The target is an antibiotic biosynthesis monooxygenase from Pseudomonadota (the sequence may be one domain of it).

Target sequence: MIAVIATITLREHSRDAFLQRMKQLVPLVLEEEGCIEYGPYIDIDAPAGKFDQDANSVIMIERWESEAHLQAHSVAAHMQAYRQDVACWVVSVSLRVLEQA

Starting binder, an antibody Fv with heavy chain (H:) and light chain (L:), each numbered sequentially: VH: EVQLVESGGGLVQPGGSLRLSCVASGLTFDDDTASWVRQAPGKGLEWVSAIFGPIDVRYYSDSVKGRFTISRDSSMNTLYLQMDSLRVEDTAVYFCARDDNDSPLAFLFFDFGFAYWGQGTLVTVSS VL: QSVVTQPPSVSAAPGQKVTISCSGGSFNIASGRVSWYQQLPGTAPKLLIYDNSKRPSGIPDRFSGSKSGTSATLDITGLQTGDEADYYCGTVDHWFLIAVFGGGTKLTVL

Here is the predicted structure of the unmutated complex.
């Protein structure tokens, strides 16, 4: 079982459009073989300084049955379409691929 | 000694098809990655396609996506490139190349260092 | 559109040093690992450098690679007439998951 944390940094004022596009992607990913969990998260609304927050970030939280399933996910047609569609909004991505301790 | 030998090149008309083969020998073959790289006459190197094992995940350049299909037969130690709907701009020497991965995670976000190359096979697309 | 670029040619005398650059962007050179290839006339490419700076067995240490930000370099010292070749950098675009080569640099040893 593999966990994935992807921190996506977006251009200013792009997050709502990005999240709208994600609504189309997420159901397709959840139908993939070996997908256990897949979805975007944003920071909760909290008083300034209480928690780290970034209005231009989306964090993907994912779980996959195996590395092979994650690799097949990376080349799926809906993932290729998604990357084309959101490229103009994305500044950077930080990716962590994790095993249970 | 590792050796890669390409075959199947030749002259073909636009819109035609051709299948390239690459046989590996000599032999302790321990990587999961194989690629096709092409070079048009007088031009630079262009990556075409890669296949990553053990589940045979396939990647394509935009210039060939939908027209070319990479595959392999691990029992025969052979890599294939099926080329359909050929165009004049597909004219090139096609090289088989093999990566020597040094990281288990490279196959997810592959980084390549092609340690082994064949000598190439020429494909000419003209009427 | 991330394009990986190299100077079209460089030249130097035997015994001297040459530096070949490879320039790209945040999703290719900066995020990925850079490899370098030598192609002698009429031959297949040969791997010189992988993982930004590592040499395969059999490559002399007068070939060295480095990367900083969105740029990578290949340094060749003690130039020999047999080094006359085309040199390519290679990397991966980690957003689109495609591999790219630079346009190549022709080295002339005068």
């Amino acid at each position: 079982m593999i966990a994935v944390i992807a921190t996506i940094t977006l251009r200013e004022h792009s997050r709502d459009a990005f999240l709208q596009r994600m609504k189309q992607l997420v159901p397709l990913v959840l139908e993939e073989e070996g997908c256990i969990e897949y979805g975007p998260y944003i920071d909760i609304d909290a008083p300034a300084g209480k928690f780290d927050q970034d209005a231009n970030s989306v964090i993907m939280i994912e779980r996959w049955e195996s590395e092979a399933h994650l690799q097949a996910h990376s080349v799926a047609a809906h993932m290729q379409a998604y990357r084309q569609d959101v490229a103009c909004w994305v500044v950077s991505v930080s990716l962590r691929v994790l095993e249970q301790a | 000694e590792v050796q890669l030998v390409e075959s199947g090149g030749g002259l073909v008309q636009p819109g035609g098809s051709l299948r390239l083969s690459c046989v590996a020998s000599g032999l302790t073959f321990d990587d999961d990655t194989a690629s096709w790289v092409r070079q048009a006459p007088g031009k630079g190197l262009e990556w075409v396609s890669a296949i990553f094992g053990p589940i045979d995940v396939r990647y394509y350049s935009d210039s060939v996506k939908g027209r070319f299909t990479i595959s392999r037969d691990s029992s025969m130690n052979t890599l294939y490139l099926q080329m359909d709907s050929l165009r004049v701009e597909d004219t090139a020497v096609y090289f088989c190349a093999r990566d020597d991965n040094d990281s288990p995670l490279a196959f997810l976000f592959f980084d390549f260092g092609f340690a082994y190359w064949g000598q190439g096979t020429l494909v000419t697309v003209s009427s | 559109q991330s394009v990986v670029t190299q100077p079209p040619s460089v030249s130097a005398a035997p015994g001297q040093k040459v530096t070949i650059s490879c320039s790209g962007g945040s999703f290719n050179i900066a995020s990925g690992r850079v490899s370098w290839y030598q192609q002698l006339p009429g031959t297949a490419p040969k791997l010189l450098i992988y993982d930004n700076s590592k040499r395969p067995s059999g490559i002399p240490d007068r070939f060295s690679g480095s990367k900083s930000g969105t740029s990578a370099t290949l340094d060749i010292t003690g130039l020999q007439t047999g080094d006359e070749a085309d040199y390519y950098c290679g990397t991966v675009d980690h957003w689109f998951l495609i591999a790219v080569f630079g346009g190549g640099t022709k080295l002339t040893v005068l």

Every structure and every verdict on binding here is computed by structure prediction; none has been measured.

The first step makes three substitutions: H:Val57 to Glu, H:Phe107 to Tyr and L:Trp95 to His. H:Val57, in CDR-H2, rests against the target's Gln71 and Val75. H:Phe107, in CDR-H3, covers the target's Glu67 and Gln71 and also bonds to Gln71 through its own backbone. L:Trp95, in CDR-L3, sits among the target's Tyr82, Arg83, Val86, Val90 and Val93, and its side chain hydrogen-bonds to the backbone of Arg83. Computed binding goes down by a large margin, and the starting design remains the current lead. The model no longer places the binder with confidence, so there are no new contacts to read. One plausible contributor is the loss of tryptophan's broad nonpolar surface among those valines, but the three changes cannot be separated.

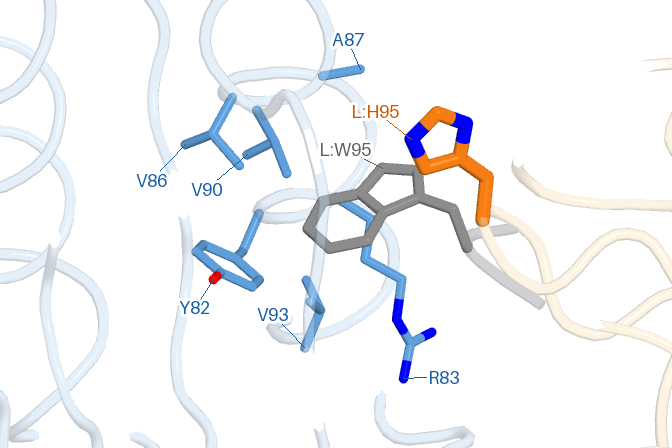
L:Trp95 to His, with the variant laid onto the earlier design's pose, near target residues Tyr82, Arg83, Val86, Ala87, Val90 and Val93; the old side chain is gray, the new one orange and the target's residues blue. Each close-up shows one of several predicted models, with close polar atoms joined by dashes; the text counts only contacts that most of the models share.

The second step combines H:Tyr59 to His, H:Phe107 to Tyr, H:Leu108 to Thr and L:Trp95 to Glu. H:Tyr59, in CDR-H2, hydrogen-bonds to the target's Ser74 and lies against Val75. H:Leu108, in CDR-H3, touches the target's Leu70 and Gln71. H:Phe107 and L:Trp95 have the roles just described. The variant scores far below the current lead, which stays in place. Again the binder's position is too uncertain to show what replaces the old contacts. Glutamate brings a negative charge to a largely nonpolar patch, which probably hurts, though the blame could be shared by any of the four.

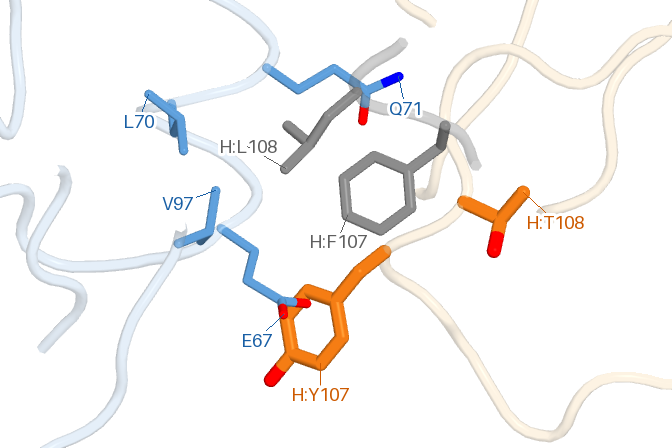
H:Phe107 to Tyr and H:Leu108 to Thr, with the variant laid onto the earlier design's pose, near target residues Glu67, Leu70, Gln71 and Val97.

The third step is a single substitution, L:Phe27 to Ile. This CDR-L1 residue lies against the target's Ser92, on a strand at the edge of the site. The modelled interface deteriorates, plainly though not drastically, and the current lead is unchanged. Because nothing else differs, the effect belongs to this position. The new contacts cannot be read reliably, but isoleucine lacks the flat aromatic ring of phenylalanine, and that lost surface is the likely cost.

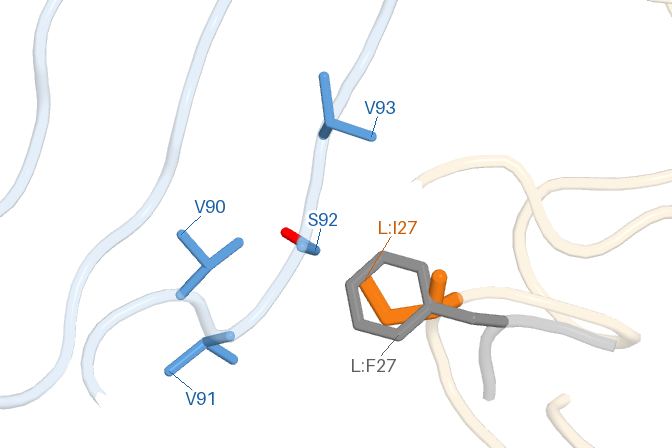
L:Phe27 to Ile, near target residues Val90, Val91, Ser92 and Val93.

Next come H:Arg58 to Asn and L:Phe96 to Ile. H:Arg58, in CDR-H2, makes only slight contact with the target's Val75. L:Phe96, in CDR-L3, covers the target's Arg83 and Gln84. This pair is predicted to diminish binding severely, and the current lead holds. No dependable arrangement emerges for either new residue. The loss of the aromatic ring at L:96 is a reasonable suspect, given how little H:Arg58 touches, but the pair does not prove it.

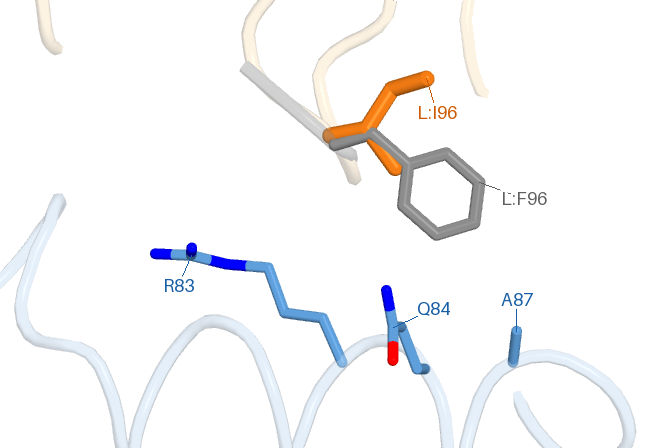
L:Phe96 to Ile, near target residues Arg83, Gln84 and Ala87.

The fifth step returns to that position alone, with L:Phe96 to Trp. The phenylalanine it replaces rests on the target's Arg83 and Gln84. Predicted binding is stronger, and this variant becomes the current lead. The tryptophan keeps both contacts and adds the target's Ala87, while L:Phe27 now also reaches the target's Val91. The backbone hydrogen bond from H:Phe107 to Gln71 disappears, so the gain is not free. A larger aromatic surface on this helix is the likely benefit.

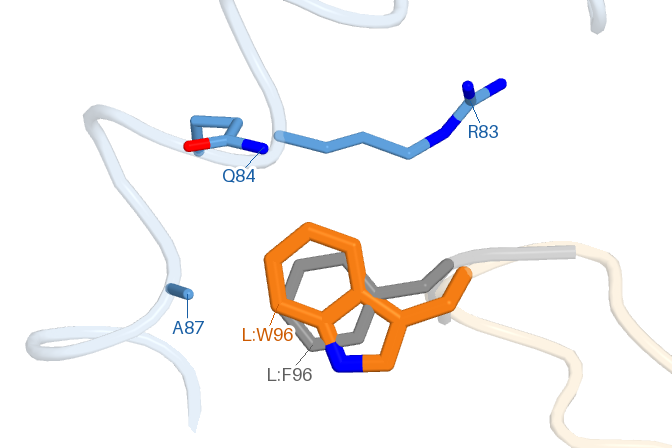
L:Phe96 to Trp, near target residues Arg83, Gln84 and Ala87.

The sixth step tests H:Ile55 to Leu, in CDR-H2, where the isoleucine sits on the target's Ala68. Computed binding is essentially level, so the substitution is not carried forward. Leucine touches the same alanine, and H:Tyr59 picks up a hydrogen bond to the target's Gln71. Two nonpolar side chains of equal size probably serve about equally well against a small alanine.

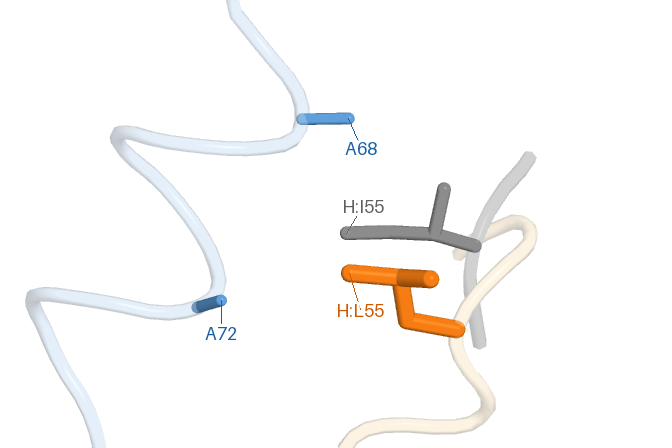
H:Ile55 to Leu, near target residues Ala68 and Ala72.

The seventh step changes only L:Trp96, to Gly. In the current lead this tryptophan covers the target's Arg83, Gln84 and Ala87. The modelled interface deteriorates sharply, and the lead stands. Confidence in the binder's placement is lost along with the side chain. Glycine has nothing to offer those three residues, which fits the view that this position needs bulk.

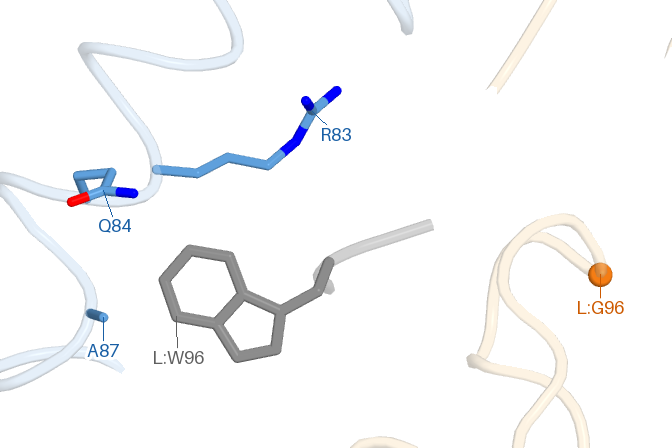
L:Trp96 to Gly, with the variant laid onto the earlier design's pose, near target residues Arg83, Gln84 and Ala87.

Four substitutions make up the eighth step: H:Leu108 to Tyr, L:Ser26 to Trp, L:Phe27 to Val and L:Leu97 to Glu. H:Leu108 has no lasting contact in the current lead. L:Ser26, in CDR-L1, hydrogen-bonds through its side chain to the backbone of the target's Val91. L:Phe27 nestles against Val90, Val91, Ser92 and Val93 of the target, and L:Leu97, in CDR-L3, against Ser74 and Arg83. Predicted binding is far weaker, and the lead does not change. The new contacts are unresolved. Valine again removes the ring at L:27, a likely loss, but three other changes accompany it.

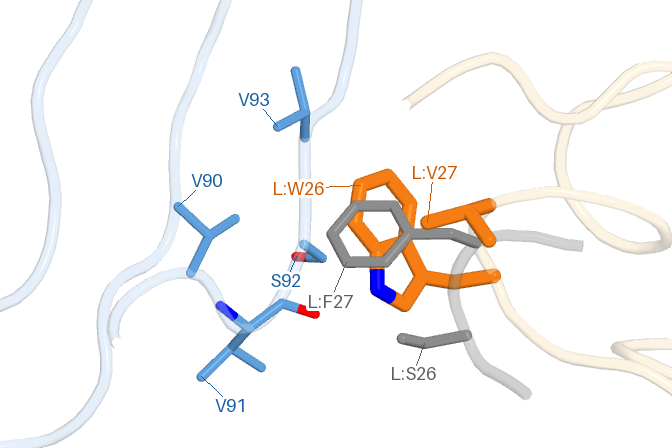
L:Ser26 to Trp and L:Phe27 to Val, near target residues Val90, Val91, Ser92 and Val93.

The ninth step pairs H:Pro104 to Thr and H:Leu108 to Ser with L:Trp95 to Met and L:Trp96 to Lys. H:Pro104, in CDR-H3, only grazes the target's Glu67 and Gln71, and H:Leu108 still lacks a steady partner. L:Trp95 holds its pocket of Tyr82, Arg83, Val86, Val90 and Val93, bonding to Arg83 through both its backbone and its side chain; L:Trp96 covers Arg83, Gln84 and Ala87. The variant scores far below the current lead, which is retained. Its pose is too uncertain to interpret. Lysine would place a positive charge near the target's Arg83, an expected repulsion, and both tryptophan rings are gone.

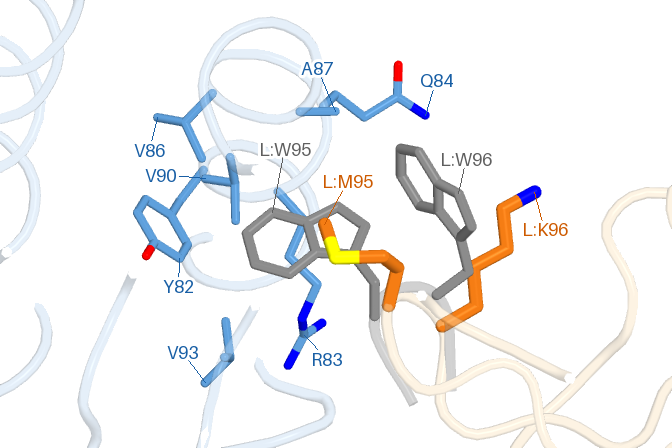
L:Trp95 to Met and L:Trp96 to Lys, with the variant laid onto the earlier design's pose, near target residues Tyr82, Arg83, Gln84, Val86, Ala87, Val90 and Val93.

In the tenth step the substitutions are H:Leu105 to Trp and L:Leu97 to Ile. H:Leu105, in CDR-H3, has a marginal contact with the target's Val97, while L:Leu97 rests on Ser74 and Arg83. Together they are predicted to diminish binding greatly, so the current lead remains. Neither new side chain settles into a trustworthy position. Tryptophan may simply be too large for its surroundings, but the contacts cannot confirm this.

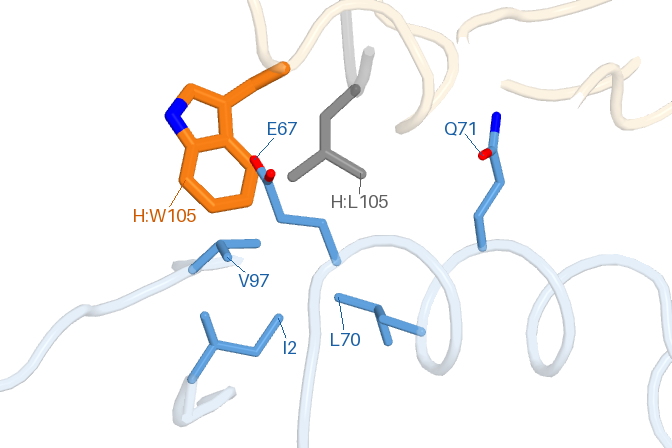
H:Leu105 to Trp, near target residues Ile2, Glu67, Leu70, Gln71 and Val97.

The eleventh step brings H:Ile55 to Val, L:His94 to Ser and L:Trp96 to Phe. H:Ile55 sits on the target's Ala68, L:His94 in CDR-L3 has no steady contact, and L:Trp96 spans Arg83, Gln84 and Ala87. Computed binding goes down, and the current lead is kept. Yet the contacts look the same: valine still meets Ala68, and phenylalanine still meets all three of its neighbors. The list of contacts therefore does not explain the drop, although phenylalanine's smaller surface at L:96 may contribute.

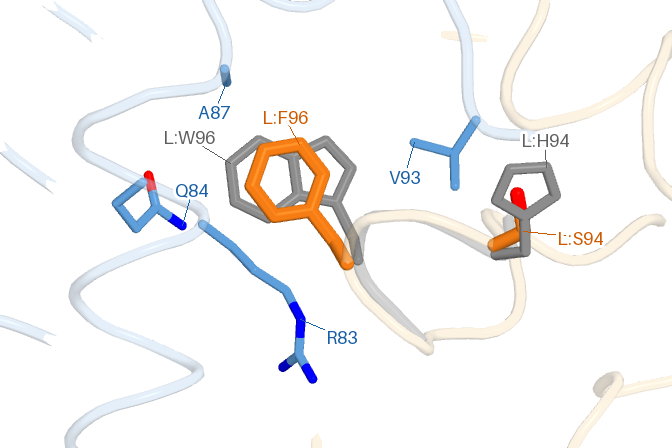
L:Trp96 to Phe and L:His94 to Ser, near target residues Arg83, Gln84, Ala87 and Val93.

The twelfth step joins H:Phe52 to Ser, H:Gly113 to Ala and L:Ala99 to Gly. H:Phe52, in CDR-H2, lies against the target's Gln71; the other two, in CDR-H3 and CDR-L3, have no steady contact with the target. The modelled interface improves, and the triple variant becomes the current lead. H:Ser52 touches Gln71 only lightly, but H:Tyr59 now hydrogen-bonds to that same glutamine. Perhaps the smaller serine leaves Gln71 more accessible to polar partners; the separate shares of the three changes are unknown.

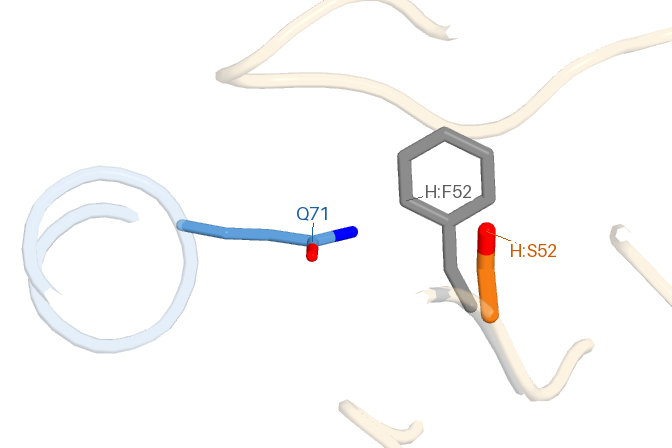
H:Phe52 to Ser, near target residue Gln71.

The thirteenth step introduces H:Gly53 to Asp and H:Leu108 to Val. H:Gly53, in CDR-H2, brushes the target's Gln71, and H:Leu108 now rests on Leu70 and Leu95. The variant scores below the current lead and is set aside. H:Asp53 gains a backbone hydrogen bond to Gln71, and H:Pro54 and H:Ile55 reach the target's Ala68 and Ala72. Against that, H:Val108 keeps Leu70 only, H:Tyr59 loses its bond to Gln71, and L:Phe27 loses Val91. Valine's shorter side chain probably accounts for the missing Leu95 contact, if not for the whole result.

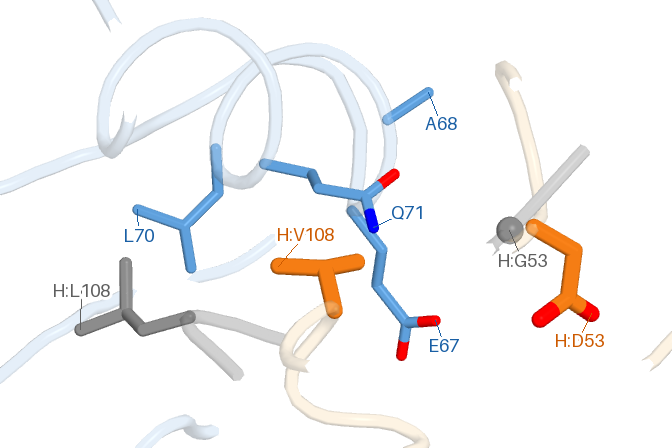
H:Leu108 to Val and H:Gly53 to Asp, with the old binder laid onto the new pose, near target residues Glu67, Ala68, Leu70 and Gln71.

The fourteenth step alters four heavy-chain residues: H:Phe29 to Ile and H:Thr33 to Trp in CDR-H1, and H:Pro104 to Ile and H:Phe110 to Gly in CDR-H3. None of the four old residues has a steady contact with the target. Predicted binding is stronger, and the set becomes the current lead. H:Ile104 now lies against the target's Glu67 and Ala68 and bonds to Gln71 through its backbone; H:Trp33 grazes Gln71. H:Leu105 gains Leu70 and Gln71, and H:Pro54 gains Ala68, while L:Phe27 gives up Val93. The added nonpolar contact from H:Ile104 is a likely help, but the gain belongs to the group.

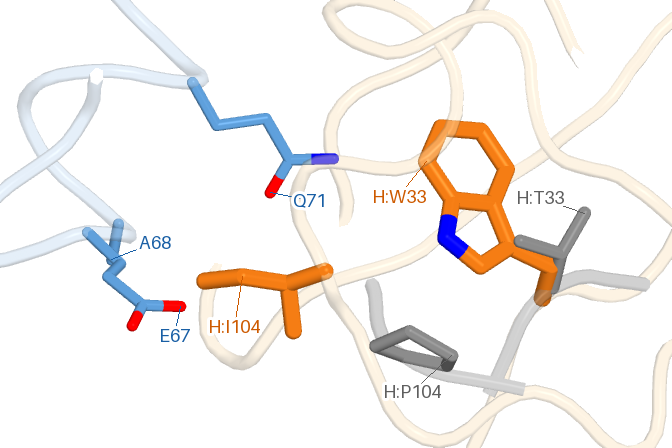
H:Pro104 to Ile and H:Thr33 to Trp, with the old binder laid onto the new pose, near target residues Glu67, Ala68 and Gln71.

The fifteenth step substitutes H:Arg58 to Leu, H:Tyr59 to Leu, H:Leu105 to Asn and L:Trp96 to Gln. H:Arg58 barely meets the target's Val75. H:Tyr59 bonds to Gln71 and lies on Val75, H:Leu105 fits among Glu67, Leu70, Gln71 and Val97, and L:Trp96 covers Arg83, Gln84 and Ala87. Computed binding falls steeply, leaving the current lead as it was. No reliable new contacts can be described. Leucine cannot form tyrosine's side-chain hydrogen bond, and polar asparagine is a poor match for Leu70 and Val97; either could matter, as could the lost tryptophan.

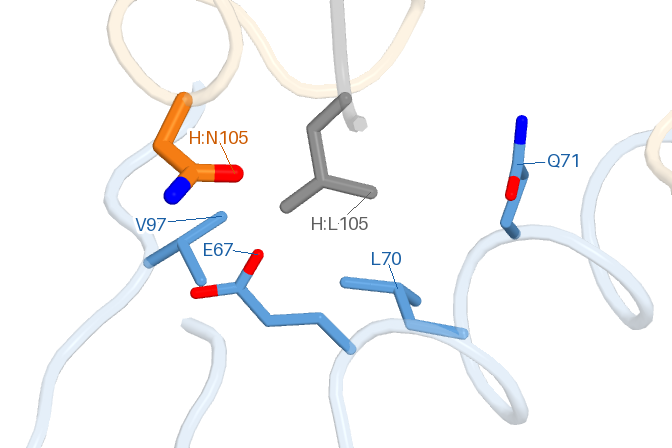
H:Leu105 to Asn, with the variant laid onto the earlier design's pose, near target residues Glu67, Leu70, Gln71 and Val97.

The sixteenth step makes H:Ile55 to Thr and L:His94 to Thr. H:Ile55 has only loose contact with the target's Ala68 and Ala72, and L:His94 a faint one with Val93. The pair is predicted to boost binding, and it replaces the current lead. H:Thr55 hydrogen-bonds to the target's Gln71 and rests against it, and L:Phe27 regains Val93. H:Pro54 lets go of Ala68, and L:Thr94 has no steady contact. A small polar side chain beside a polar glutamine is the likely advantage, though L:Thr94 was not tested separately.

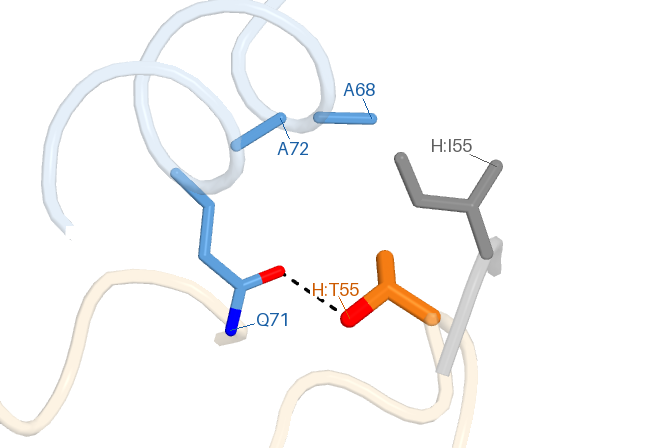
H:Ile55 to Thr, near target residues Ala68, Gln71 and Ala72.

That variant is the overall best, and its computed binding is far stronger than that of the starting design.

Final binder: VH: EVQLVESGGGLVQPGGSLRLSCVASGLTIDDDWASWVRQAPGKGLEWVSAISGPTDVRYYSDSVKGRFTISRDSSMNTLYLQMDSLRVEDTAVYFCARDDNDSILAFLFGDFAFAYWGQGTLVTVSS VL: QSVVTQPPSVSAAPGQKVTISCSGGSFNIASGRVSWYQQLPGTAPKLLIYDNSKRPSGIPDRFSGSKSGTSATLDITGLQTGDEADYYCGTVDTWWLIGVFGGGTKLTVL

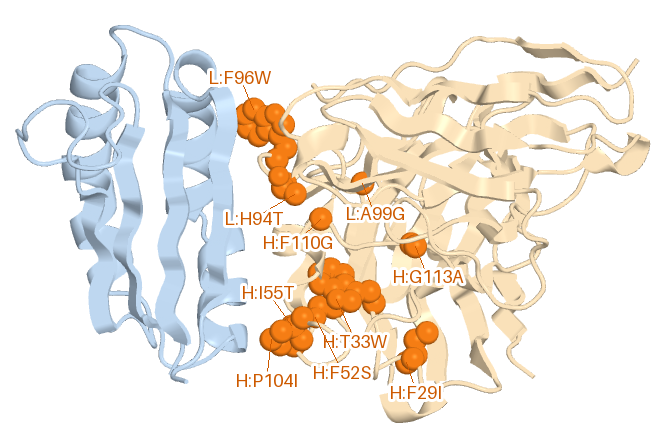
The whole final complex, with the target pale blue, the binder pale orange and the side chains that differ from the start shown as orange spheres.

Taken together, the predictions favor a binder that meets this target in two ways. On the light chain, they favor broad aromatic side chains. L:96 is the clearest case: tryptophan beats phenylalanine in a direct test, glycine alone fails badly, and isoleucine, lysine and glutamine all appear in losing combinations. L:27 favors phenylalanine against the strand from Val90 to Val93, since isoleucine alone is worse. L:Trp95 looks valuable among Tyr82, Arg83, Val86, Val90 and Val93, but its replacements were always tested alongside other changes.

On the heavy chain, the target's Gln71 is the hub. The best design reaches it with hydrogen bonds from H:Ser52, H:Thr55, H:Tyr59 and the backbone of H:Ile104. Small polar residues at H:52 and H:55 and a tyrosine at H:59 suit it, with the caution that each was judged only in company. Nonpolar side chains at H:104, H:105 and H:108 complement Leu70 and Val97 nearby; the substitutions tried at H:105 and H:108 all sit in losing sets.

What to avoid, as far as these predictions go, is trimming the light-chain aromatics, above all at L:96. Putting charge or extra polarity into the nonpolar contacts also looks risky, though that rests on combined changes. Contact lists have limits too: one variant kept its listed contacts and still scored lower.